# Nanobody variants against an integration host factor-like protein

The target was the integration host factor-like helix-two turn-helix domain-containing protein from Streptomyces.

Target sequence: MGPMKKIPGQRSPVECARALDQALEAQRARTALVRAIKNGEVDCVQALERAARDALAGDMLAKDFLLALPGVGPAQTAKLMTKLGLSDTRRLRSLAPVQRELIGAAVRS

Starting nanobody, numbered sequentially along the chain: QLQLVESGGGLVQAGGSMRLSCAASRNVDFLLMGWHRQAPGKQRELVAKIVLDFTSYADSVKGRFTISRDNTKNTVYLQMNSLKVEDTAVYYCAARDLSLQADYWGQGTQVTVSS

The two are predicted to dock like this:
């Protein structure tokens, strides 16, 4: 395969493939995190702390994470978001440590 | 520093009801608040907890006890219904500040359930 020609201002075929790989890896990481929580393999606080250190898991929306928790439905998710002052665009990585502890304490009941 | 003062304990007949109050010296909305009890000769046990209006209960009290909070009064309540002699204990209010990892306890209030 010959060298790929890069057009100025556009992604090369190699750059497009790399971006797609990164997007798929991020989706797989988020799915694995949710599955591990649902299976009881990690608890909520551990998952949130892992997400704070992991760019892929940390990009997950806090709302989506809460909706994925076993026993946490839309009403409970809305209550948590309101009580903690979290917008619908809040990512897991941007949660403060105390917010992670409060979520963990609330959902472990 | 956080101070917790329990009230509302006393003598009650089995099958009766009683409400305990725990007045806090500051806002408790973001604290893990709980009621614990210690019966004679037993270890202290968690009865109920509340954080951000999410609650949980010991199995022995589910359906009979309700924890609630009034943030305007900085007060946490334990409503105890269908009381049994086995519920006789000293009840302690507790708070955990999760950001400081600090625990605070009240002095306790006696609840005695007579048959």
């Amino acid at each position: 395969m010959g060298p790929m020609k890069k057009i100025p201002g556009q992604r090369s075929p190699v750059e497009c493939a790399r971006a797609l790989d990164q997007a798929l890896e991020a989706q797989r990481a988020r799915t694995a995190l949710v599955r591990a929580i649902k299976n009881g393999e990690v608890d909520c606080v551990q998952a949130l702390e892992r997400a704070a250190r992991d760019a892929l898991a940390g990009d997950m929306l806090a709302k989506d994470f809460l909706l994925a928790l076993p026993g946490v439905g839309p009403a409970q998710t809305a209550k948590l978001m309101t009580k903690l002052g979290l917008s619908d665009t809040r990512r897991l990585r941007s949660l403060a440590p105390v917010q992670r502890e409060l979520i963990g304490a609330a959902v472990r009941s | 520093q956080l101070q917790l003062v329990e009230s509302g304990g006393g003598l009650v007949q089995a099958g009766g009801s009683m409400r305990l109050s725990c007045a806090a010296s500051r806002n408790v909305d973001f604290l893990l608040m709980g009621w614990h009890r210690q019966a004679p000769g037993k270890q202290r046990e968690l009865v109920a907890k509340i954080v951000l209006d999410f609650t949980s209960y010991a199995d022995s009290v589910k359906g009979r006890f309700t924890i609630s909070r009034d943030n305007t009064k900085n007060t946490v309540y334990l409503q105890m219904n269908s009381l049994k002699v086995e519920d006789t204990a000293v009840y302690y209010c507790a708070a955990r500040d999760l950001s400081l990892q600090a625990d605070y306890w009240g002095q306790g209030t006696q609840v005695t359930v007579s048959s």

Every structure and every effect on binding described here came from computation, not from an experiment.

## CDR2 and CDR3 against the target helices

In step 1, introducing F54Q and L98W into the binder lowered its predicted affinity. In the starting design, CDR2 residue F54 lay against target Q76, K79, L80 and A106, while CDR3 residue L98 met target E101 and L102. The variant could not be placed reliably. Losing the ring at 54 or crowding position 98 could each have been responsible.

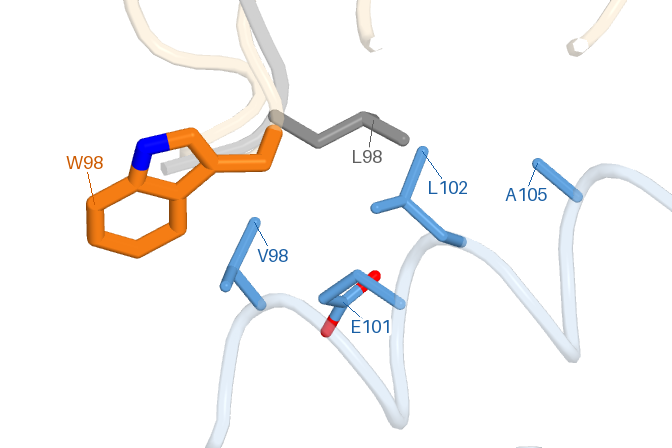
L98W overlaid on the earlier pose near target V98, E101, L102 and A105, with the old side chain gray, the new one orange and target residues blue. Dashes in these pictures mark polar contacts in a single prediction; the text counts only contacts that most of the models share.

I'd call step 2, D53E, a predicted loser for binding. Binder D53 had formed a salt bridge with target K83, and the variant had no dependable pose. Glutamate keeps the charge but adds a methylene, which suggests that reach mattered here.

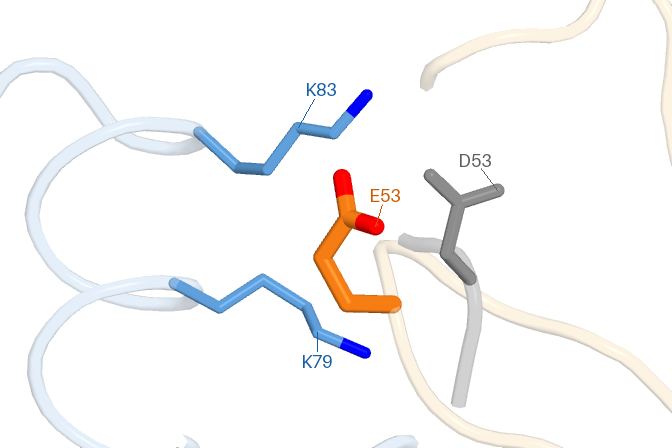
D53E overlaid on the earlier pose, with target K79 and K83.

Relative to the running best, still the starting design, R96F in step 3 seemed to disfavor complex formation in the model. Binder R96, in CDR3, had no consistent contact with the target, and the variant's placement was uncertain, so the contacts did not explain the loss.

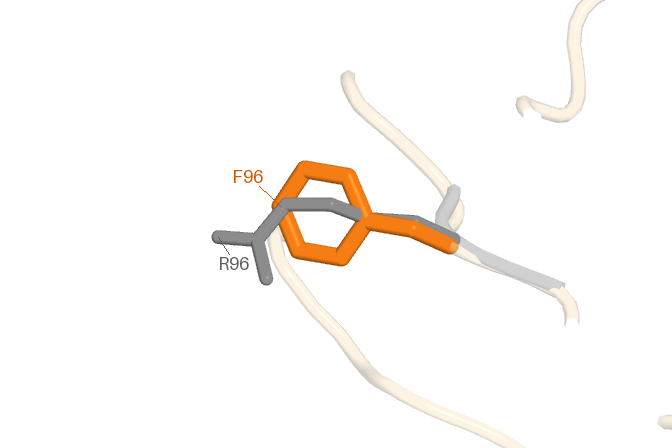
R96F overlaid on the earlier pose, with no target residue near enough to draw.

With V51Y and F54V included in step 4, the binder was expected to underperform the running best. Its V51, in CDR2, had rested on target A105 and A106. No convincing complex emerged. Tyrosine may have been too large for that close approach to the helix, or valine too short to cover the patch under binder F54.

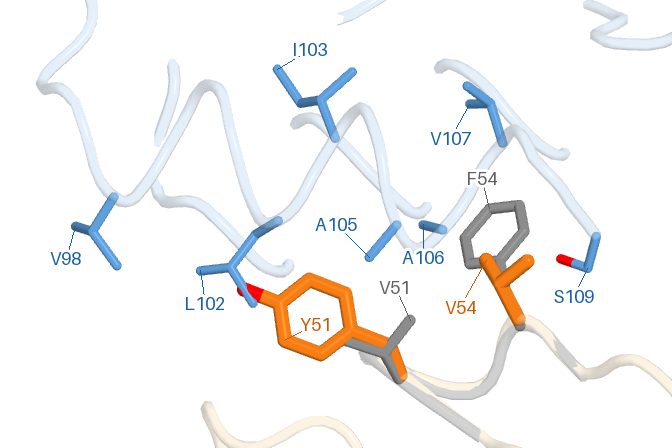
F54V and V51Y overlaid on the earlier pose, near target residues including L102, A105, A106 and S109.

In step 5, introducing F54I and L98F raised predicted affinity, and this variant became the running best. Binder I54 kept only the contact with target A106, but F98 reached target A105 as well as E101 and L102. Elsewhere, binder K49 gained hydrogen bonds to the target backbone at A105 and R108, and binder S99 stopped packing against target V98. The broader ring at 98 and the new hydrogen bonds may have outweighed the lost packing, though neither swap was tried alone.

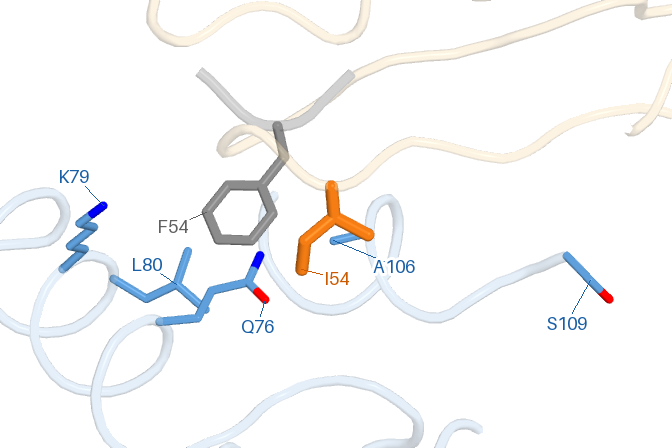
F54I with target Q76, K79, L80, A106 and S109.

## The aliphatic pair in CDR2

I'd call step 6, V51Y with L52Y, neutral for predicted binding, and it was not carried forward. Before the swaps, binder V51 sat on target A105 and A106, and binder L52 nestled among target L80, K83, L84, L102 and I103. Afterward the nanobody docked differently: its Y51 met target A29 and L56, its Y52 met target L33, V42, A47 and R50, and both tyrosines hydrogen-bonded to target D54. The tie was therefore no evidence that tyrosines fitted the original site.

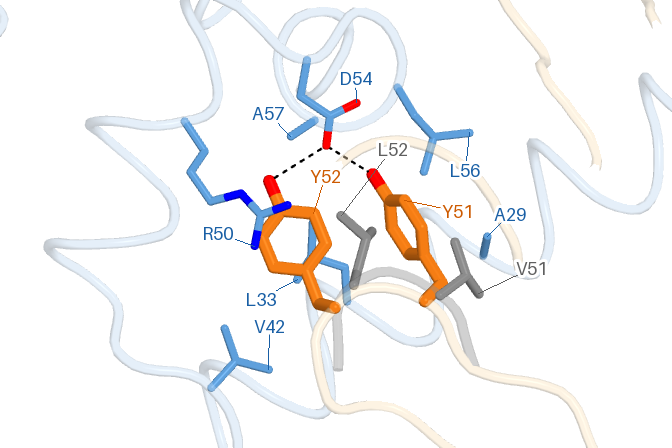
L52Y and V51Y, with the old binder overlaid on the new pose, near target A29, L33, V42, R50, D54, L56 and A57.

Relative to the running best, L52I and F98S in step 7 seemed to strongly disfavor the modelled complex, which had no reliable geometry. Binder L52 and F98 had both leaned on target L102. Serine offers little nonpolar surface, and isoleucine branches closer to the backbone than leucine, so the pair may have loosened the hydrophobic center from two sides.

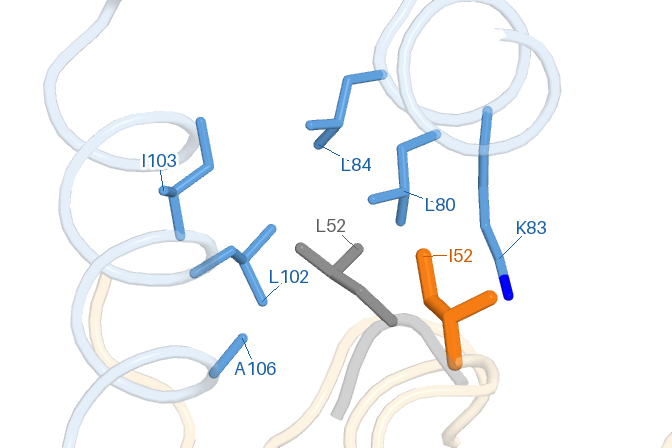
L52I overlaid on the earlier pose, with target L80, K83, L84, L102, I103 and A106.

## CDR3 near target E101

With Q101R included in step 8, the binder was predicted to outbind the running best, and the swap was kept. Binder Q101 had hydrogen-bonded to target E101, whereas the arginine made no lasting target contact. Longer-range attraction to that glutamate was a possibility, but direct contacts did not account for the gain.

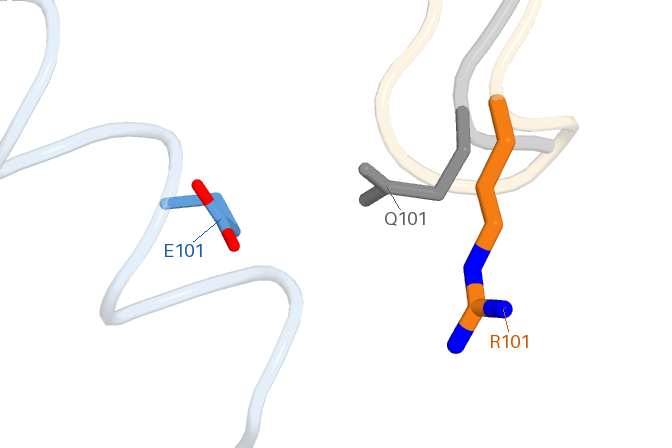
Binder swap Q101R with target E101.

## CDR1 and the surroundings of target K83

In step 9, introducing F30W sharply lowered predicted affinity. Binder F30, in CDR1, had lain against target K83, and tryptophan extended that contact to target L84 and L102. Touching more of the target was no advantage here. The larger ring may have fitted awkwardly, although the contacts showed no clear cause.

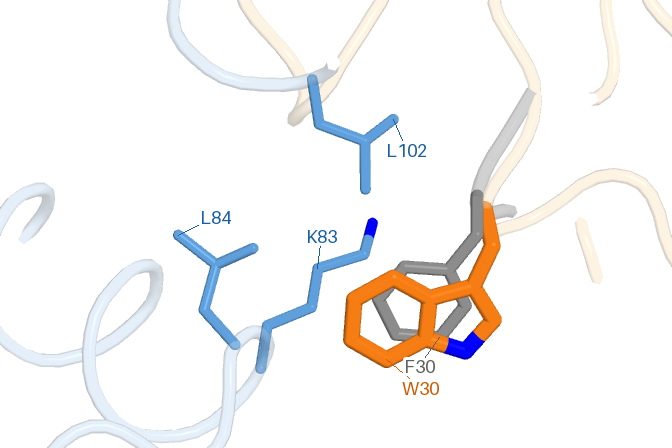
F30W with target K83, L84 and L102.

I'd call step 10, D29W with F30E, a loser for computed binding. Binder position 29 traded its salt bridge with target K83 for packing against the same lysine, and binder E30 only grazed target L102. In CDR2, L52 and D53 gained packing on target K83 and D53 gained a backbone hydrogen bond to target K79, while L52 lost target I103. Binder framework residue R69 also ceased to sit near the like charge of target K83. These adjustments apparently did not repay the lost salt bridge and phenyl ring.

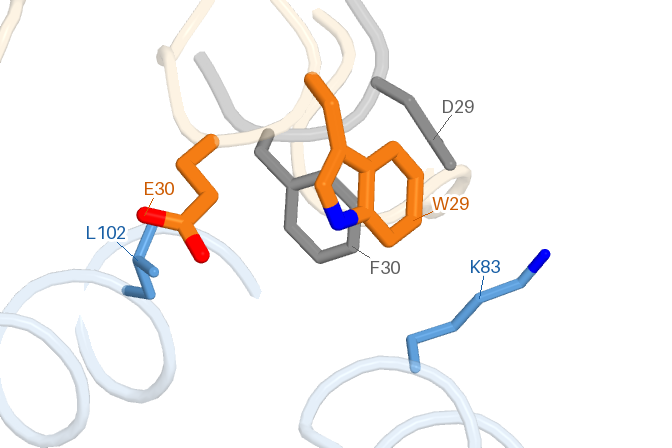
F30E and D29W with target K83 and L102.

Relative to the running best, F30Y in step 11 seemed to disfavor complex formation by a large computed margin. The tyrosine still lay against target K83 and added a hydrogen bond to its backbone, so the contacts left the drop unexplained. Together with F30W, it suggested that binder position 30 tolerated additions to the phenyl ring poorly.

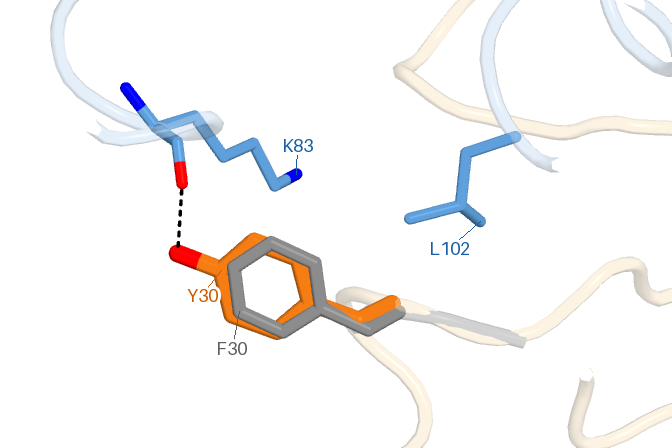
F30Y with target K83 and L102.

With F30Y and D53K included in step 12, the binder was expected to fall far short of the running best. It had no trustworthy pose. Lysine put a positive charge where binder D53 had paired with target K83, making repulsion plausible. However, F30Y had already done badly alone, so the cost of the charge reversal could not be separated out.

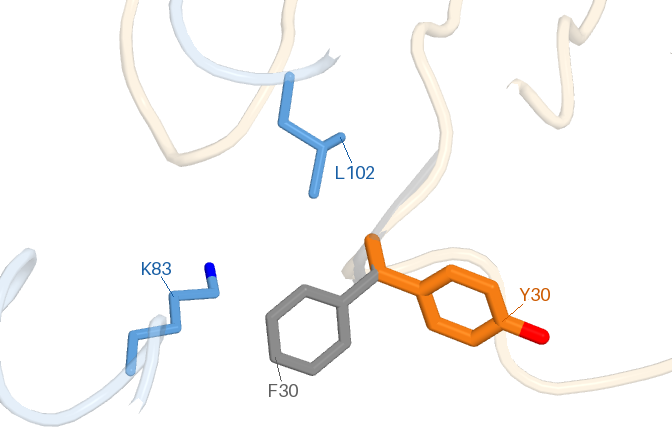
F30Y overlaid on the earlier pose, with target K83 and L102.

## The flanking patches under CDR2 and CDR3

In step 13, introducing I54W and S99Y greatly lowered predicted affinity. Binder I54 had touched target A106, while binder S99 only brushed target V98. The variant's binding mode was unresolved. Both swaps added considerable bulk, and either might have kept the loops from seating against the helices.

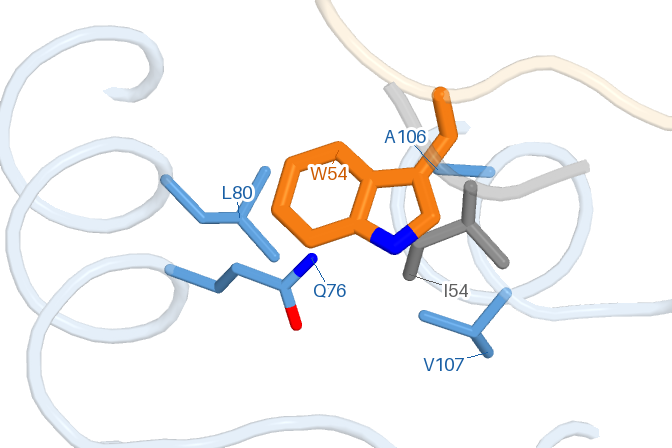
I54W with target Q76, L80, A106 and V107.

I'd call step 14, D29N with F98T, a heavy loser for predicted binding. The swaps removed the charge that paired binder D29 with target K83 and the ring that covered target E101, L102 and A105. No pose was well supported. As in step 7, a small polar residue at binder position 98 accompanied a large loss, consistent with a need for nonpolar coverage there.

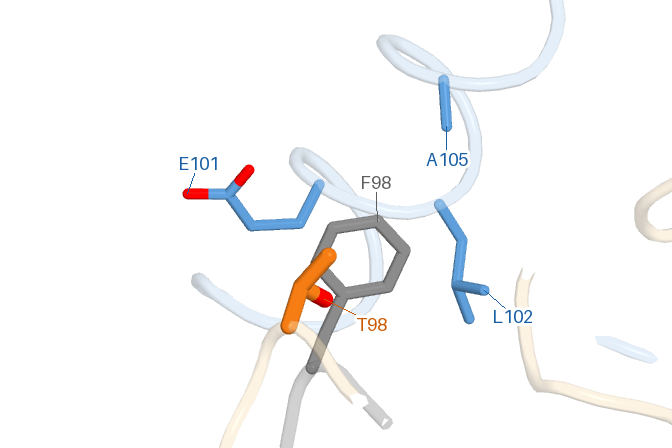
F98T overlaid on the earlier pose, with target E101, L102 and A105.

Relative to the running best, I54F and S99E in step 15 seemed to favor complex formation in the model, and both were carried forward. The restored binder F54 again spanned target Q76, K79, L80 and A106, and binder E99 settled against target V98. Binder L52 and D53 gained packing on target K83, and D53 added a backbone hydrogen bond to target K79.

In exchange, target K83 lost its salt bridge with binder D29 and its contact with binder F30, and binder L52 left target L102. The hold on the lysine thus shifted from CDR1 toward CDR2. Wider coverage by the ring was a plausible reason for the gain, but S99E may have contributed too.

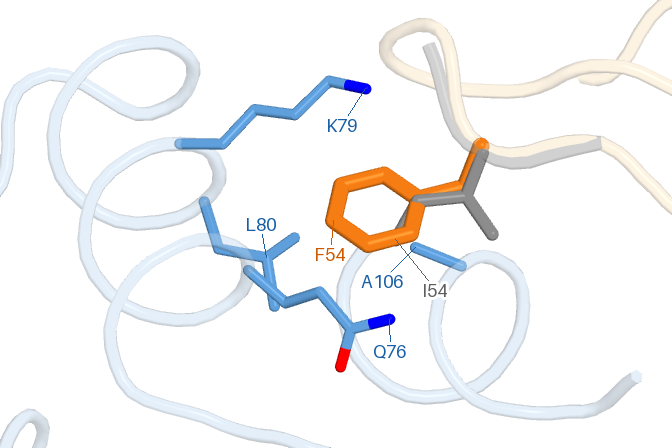
I54F, with the old binder overlaid on the new pose, near target Q76, K79, L80 and A106.

With D53K and F98I included in step 16, the binder was predicted to trail the new running best badly. Its D53 had engaged target K83 by both charge and packing, besides the backbone hydrogen bond to target K79, and its F98 had covered target E101, L102 and A105. The variant could not be docked with confidence. Charge repulsion, loss of the flat aromatic face, or both could have been the cause.

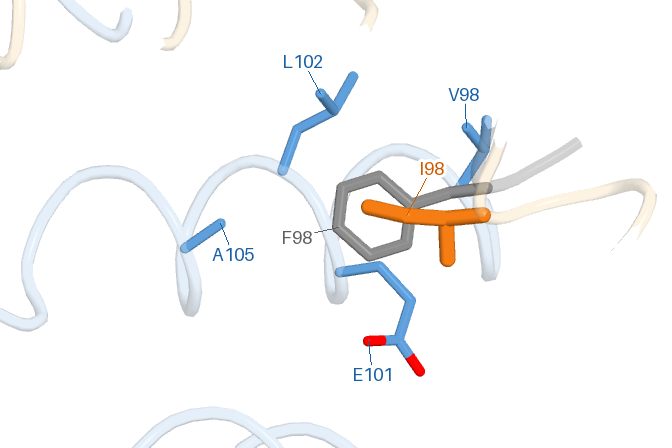
F98I overlaid on the earlier pose, with target V98, E101, L102 and A105.

## CDR2 from the target leucines to the C-terminus

In step 17, introducing L52K cut predicted affinity steeply. Binder L52 had rested against target K83 and L84, and the variant found no secure placement. Lysine would bring a positive charge next to a leucine and another lysine, probably paying both for shedding water and for repulsion. As a lone swap, it gave the clearest evidence that this position preferred a nonpolar side chain.

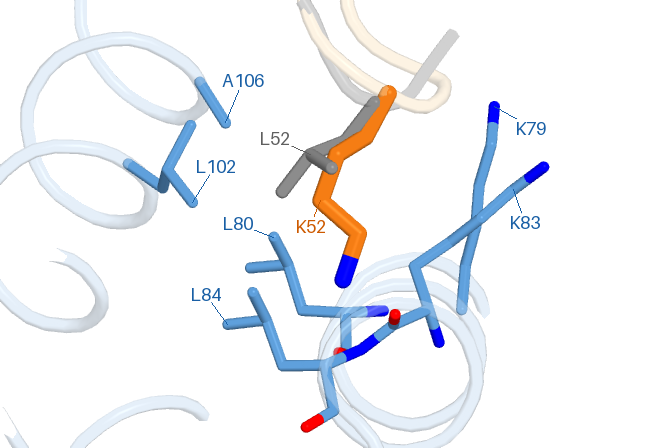
L52K overlaid on the earlier pose, with target K79, L80, K83, L84, L102 and A106.

I'd call step 18, L52I with F54N, a loser for modelled binding by a wide margin. Binder I52 kept target K83 and L84 and added L80. Binder N54 touched target A106 and hydrogen-bonded to the backbone of target A106 and R108, but gave up target Q76, K79 and L80. The hydrogen bonds from binder K49 to target A105 and R108, and from binder D53 to target K79, also disappeared. The new polar contacts seemed a poor exchange, although L52I could have shared the blame.

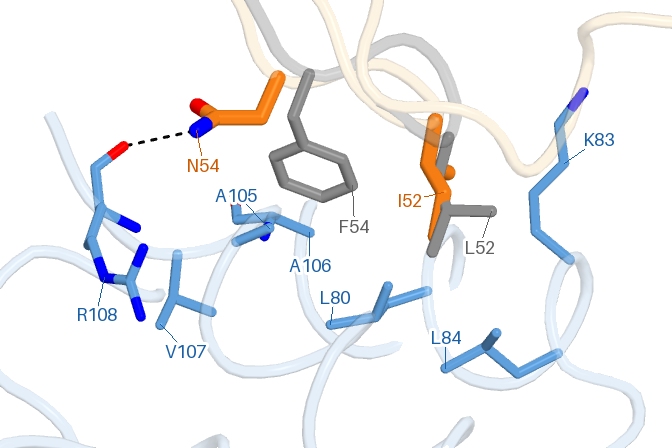
F54N and L52I near target residues including L80, K83, L84, A106 and R108.

Relative to the running best, F54A and S56R in step 19 seemed to weigh heavily against the predicted complex. Binder A54 reached only target A106, while binder R56 lay against target S109, as the serine had. Binder F30 gained target L84 and binder L52 gained target L80, but the K49 and D53 hydrogen bonds were lost as in step 18. That repetition suggested the ring at 54 helped seat CDR2 in this design, though K49 had made its bonds with isoleucine there too.

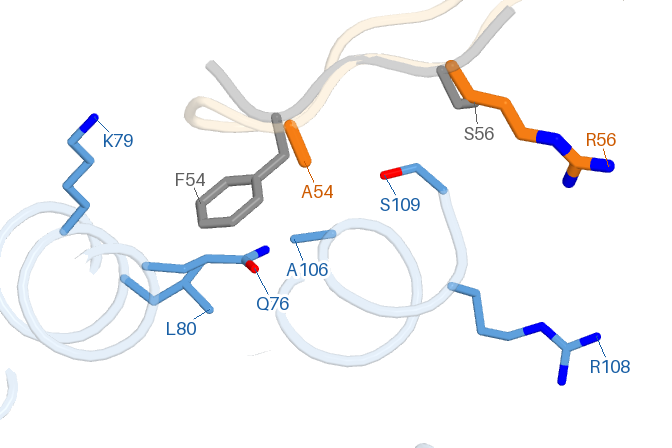
F54A and S56R with target Q76, K79, L80, A106, R108 and S109.

## The interface as a whole

The best design overall came from step 15, and its predicted binding was far better than that of the start. It carried L98F, S99E and Q101R, all in CDR3, with position 54 back at phenylalanine. Its interface was modelled with confidence.

Best design: QLQLVESGGGLVQAGGSMRLSCAASRNVDFLLMGWHRQAPGKQRELVAKIVLDFTSYADSVKGRFTISRDNTKNTVYLQMNSLKVEDTAVYYCAARDFELRADYWGQGTQVTVSS

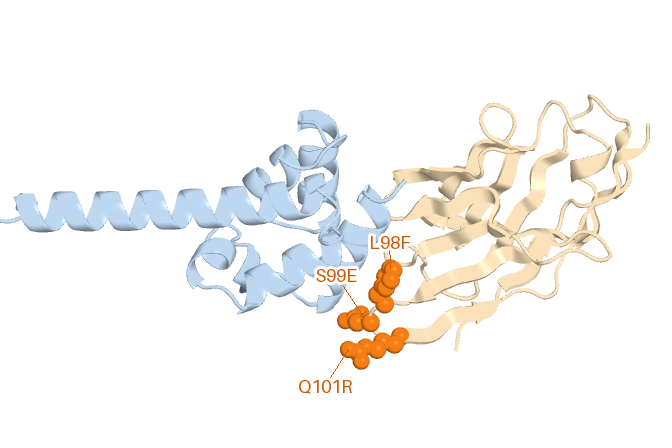
The whole final complex, with the target pale blue, the binder pale orange and side chains that differ from the start as orange spheres.

The predictions favored a binder that laid nonpolar side chains across two helical stretches of the target. In CDR2, that meant a compact V51 against target A105 and A106, L52 against target K83 and L84, and F54 spanning target Q76, K79, L80 and A106. Binder F98 covered target E101, L102 and A105, and binder F30 also met target L102. Phenylalanine was the choice in the best design at 30, 54 and 98, although the evidence at 54 and 98 came entirely from paired swaps.

Around that core, the predictions favored a short acid at binder position 53 facing target K83, and a loop placement that let binder K49 reach the target backbone at A105 and R108. Binder E99 and S56 added contacts with target V98 and S109, respectively. Arginine was preferred over the alternatives at binder positions 96 and 101, despite making no steady contact.

The changes to avoid, on these predictions, were a positive charge at binder position 52 and probably 53, a longer acid at 53, and tyrosine or tryptophan at 30. Every variant with tryptophan or a small or polar side chain at 54 or 98 also fared worse, even when it gained new hydrogen bonds.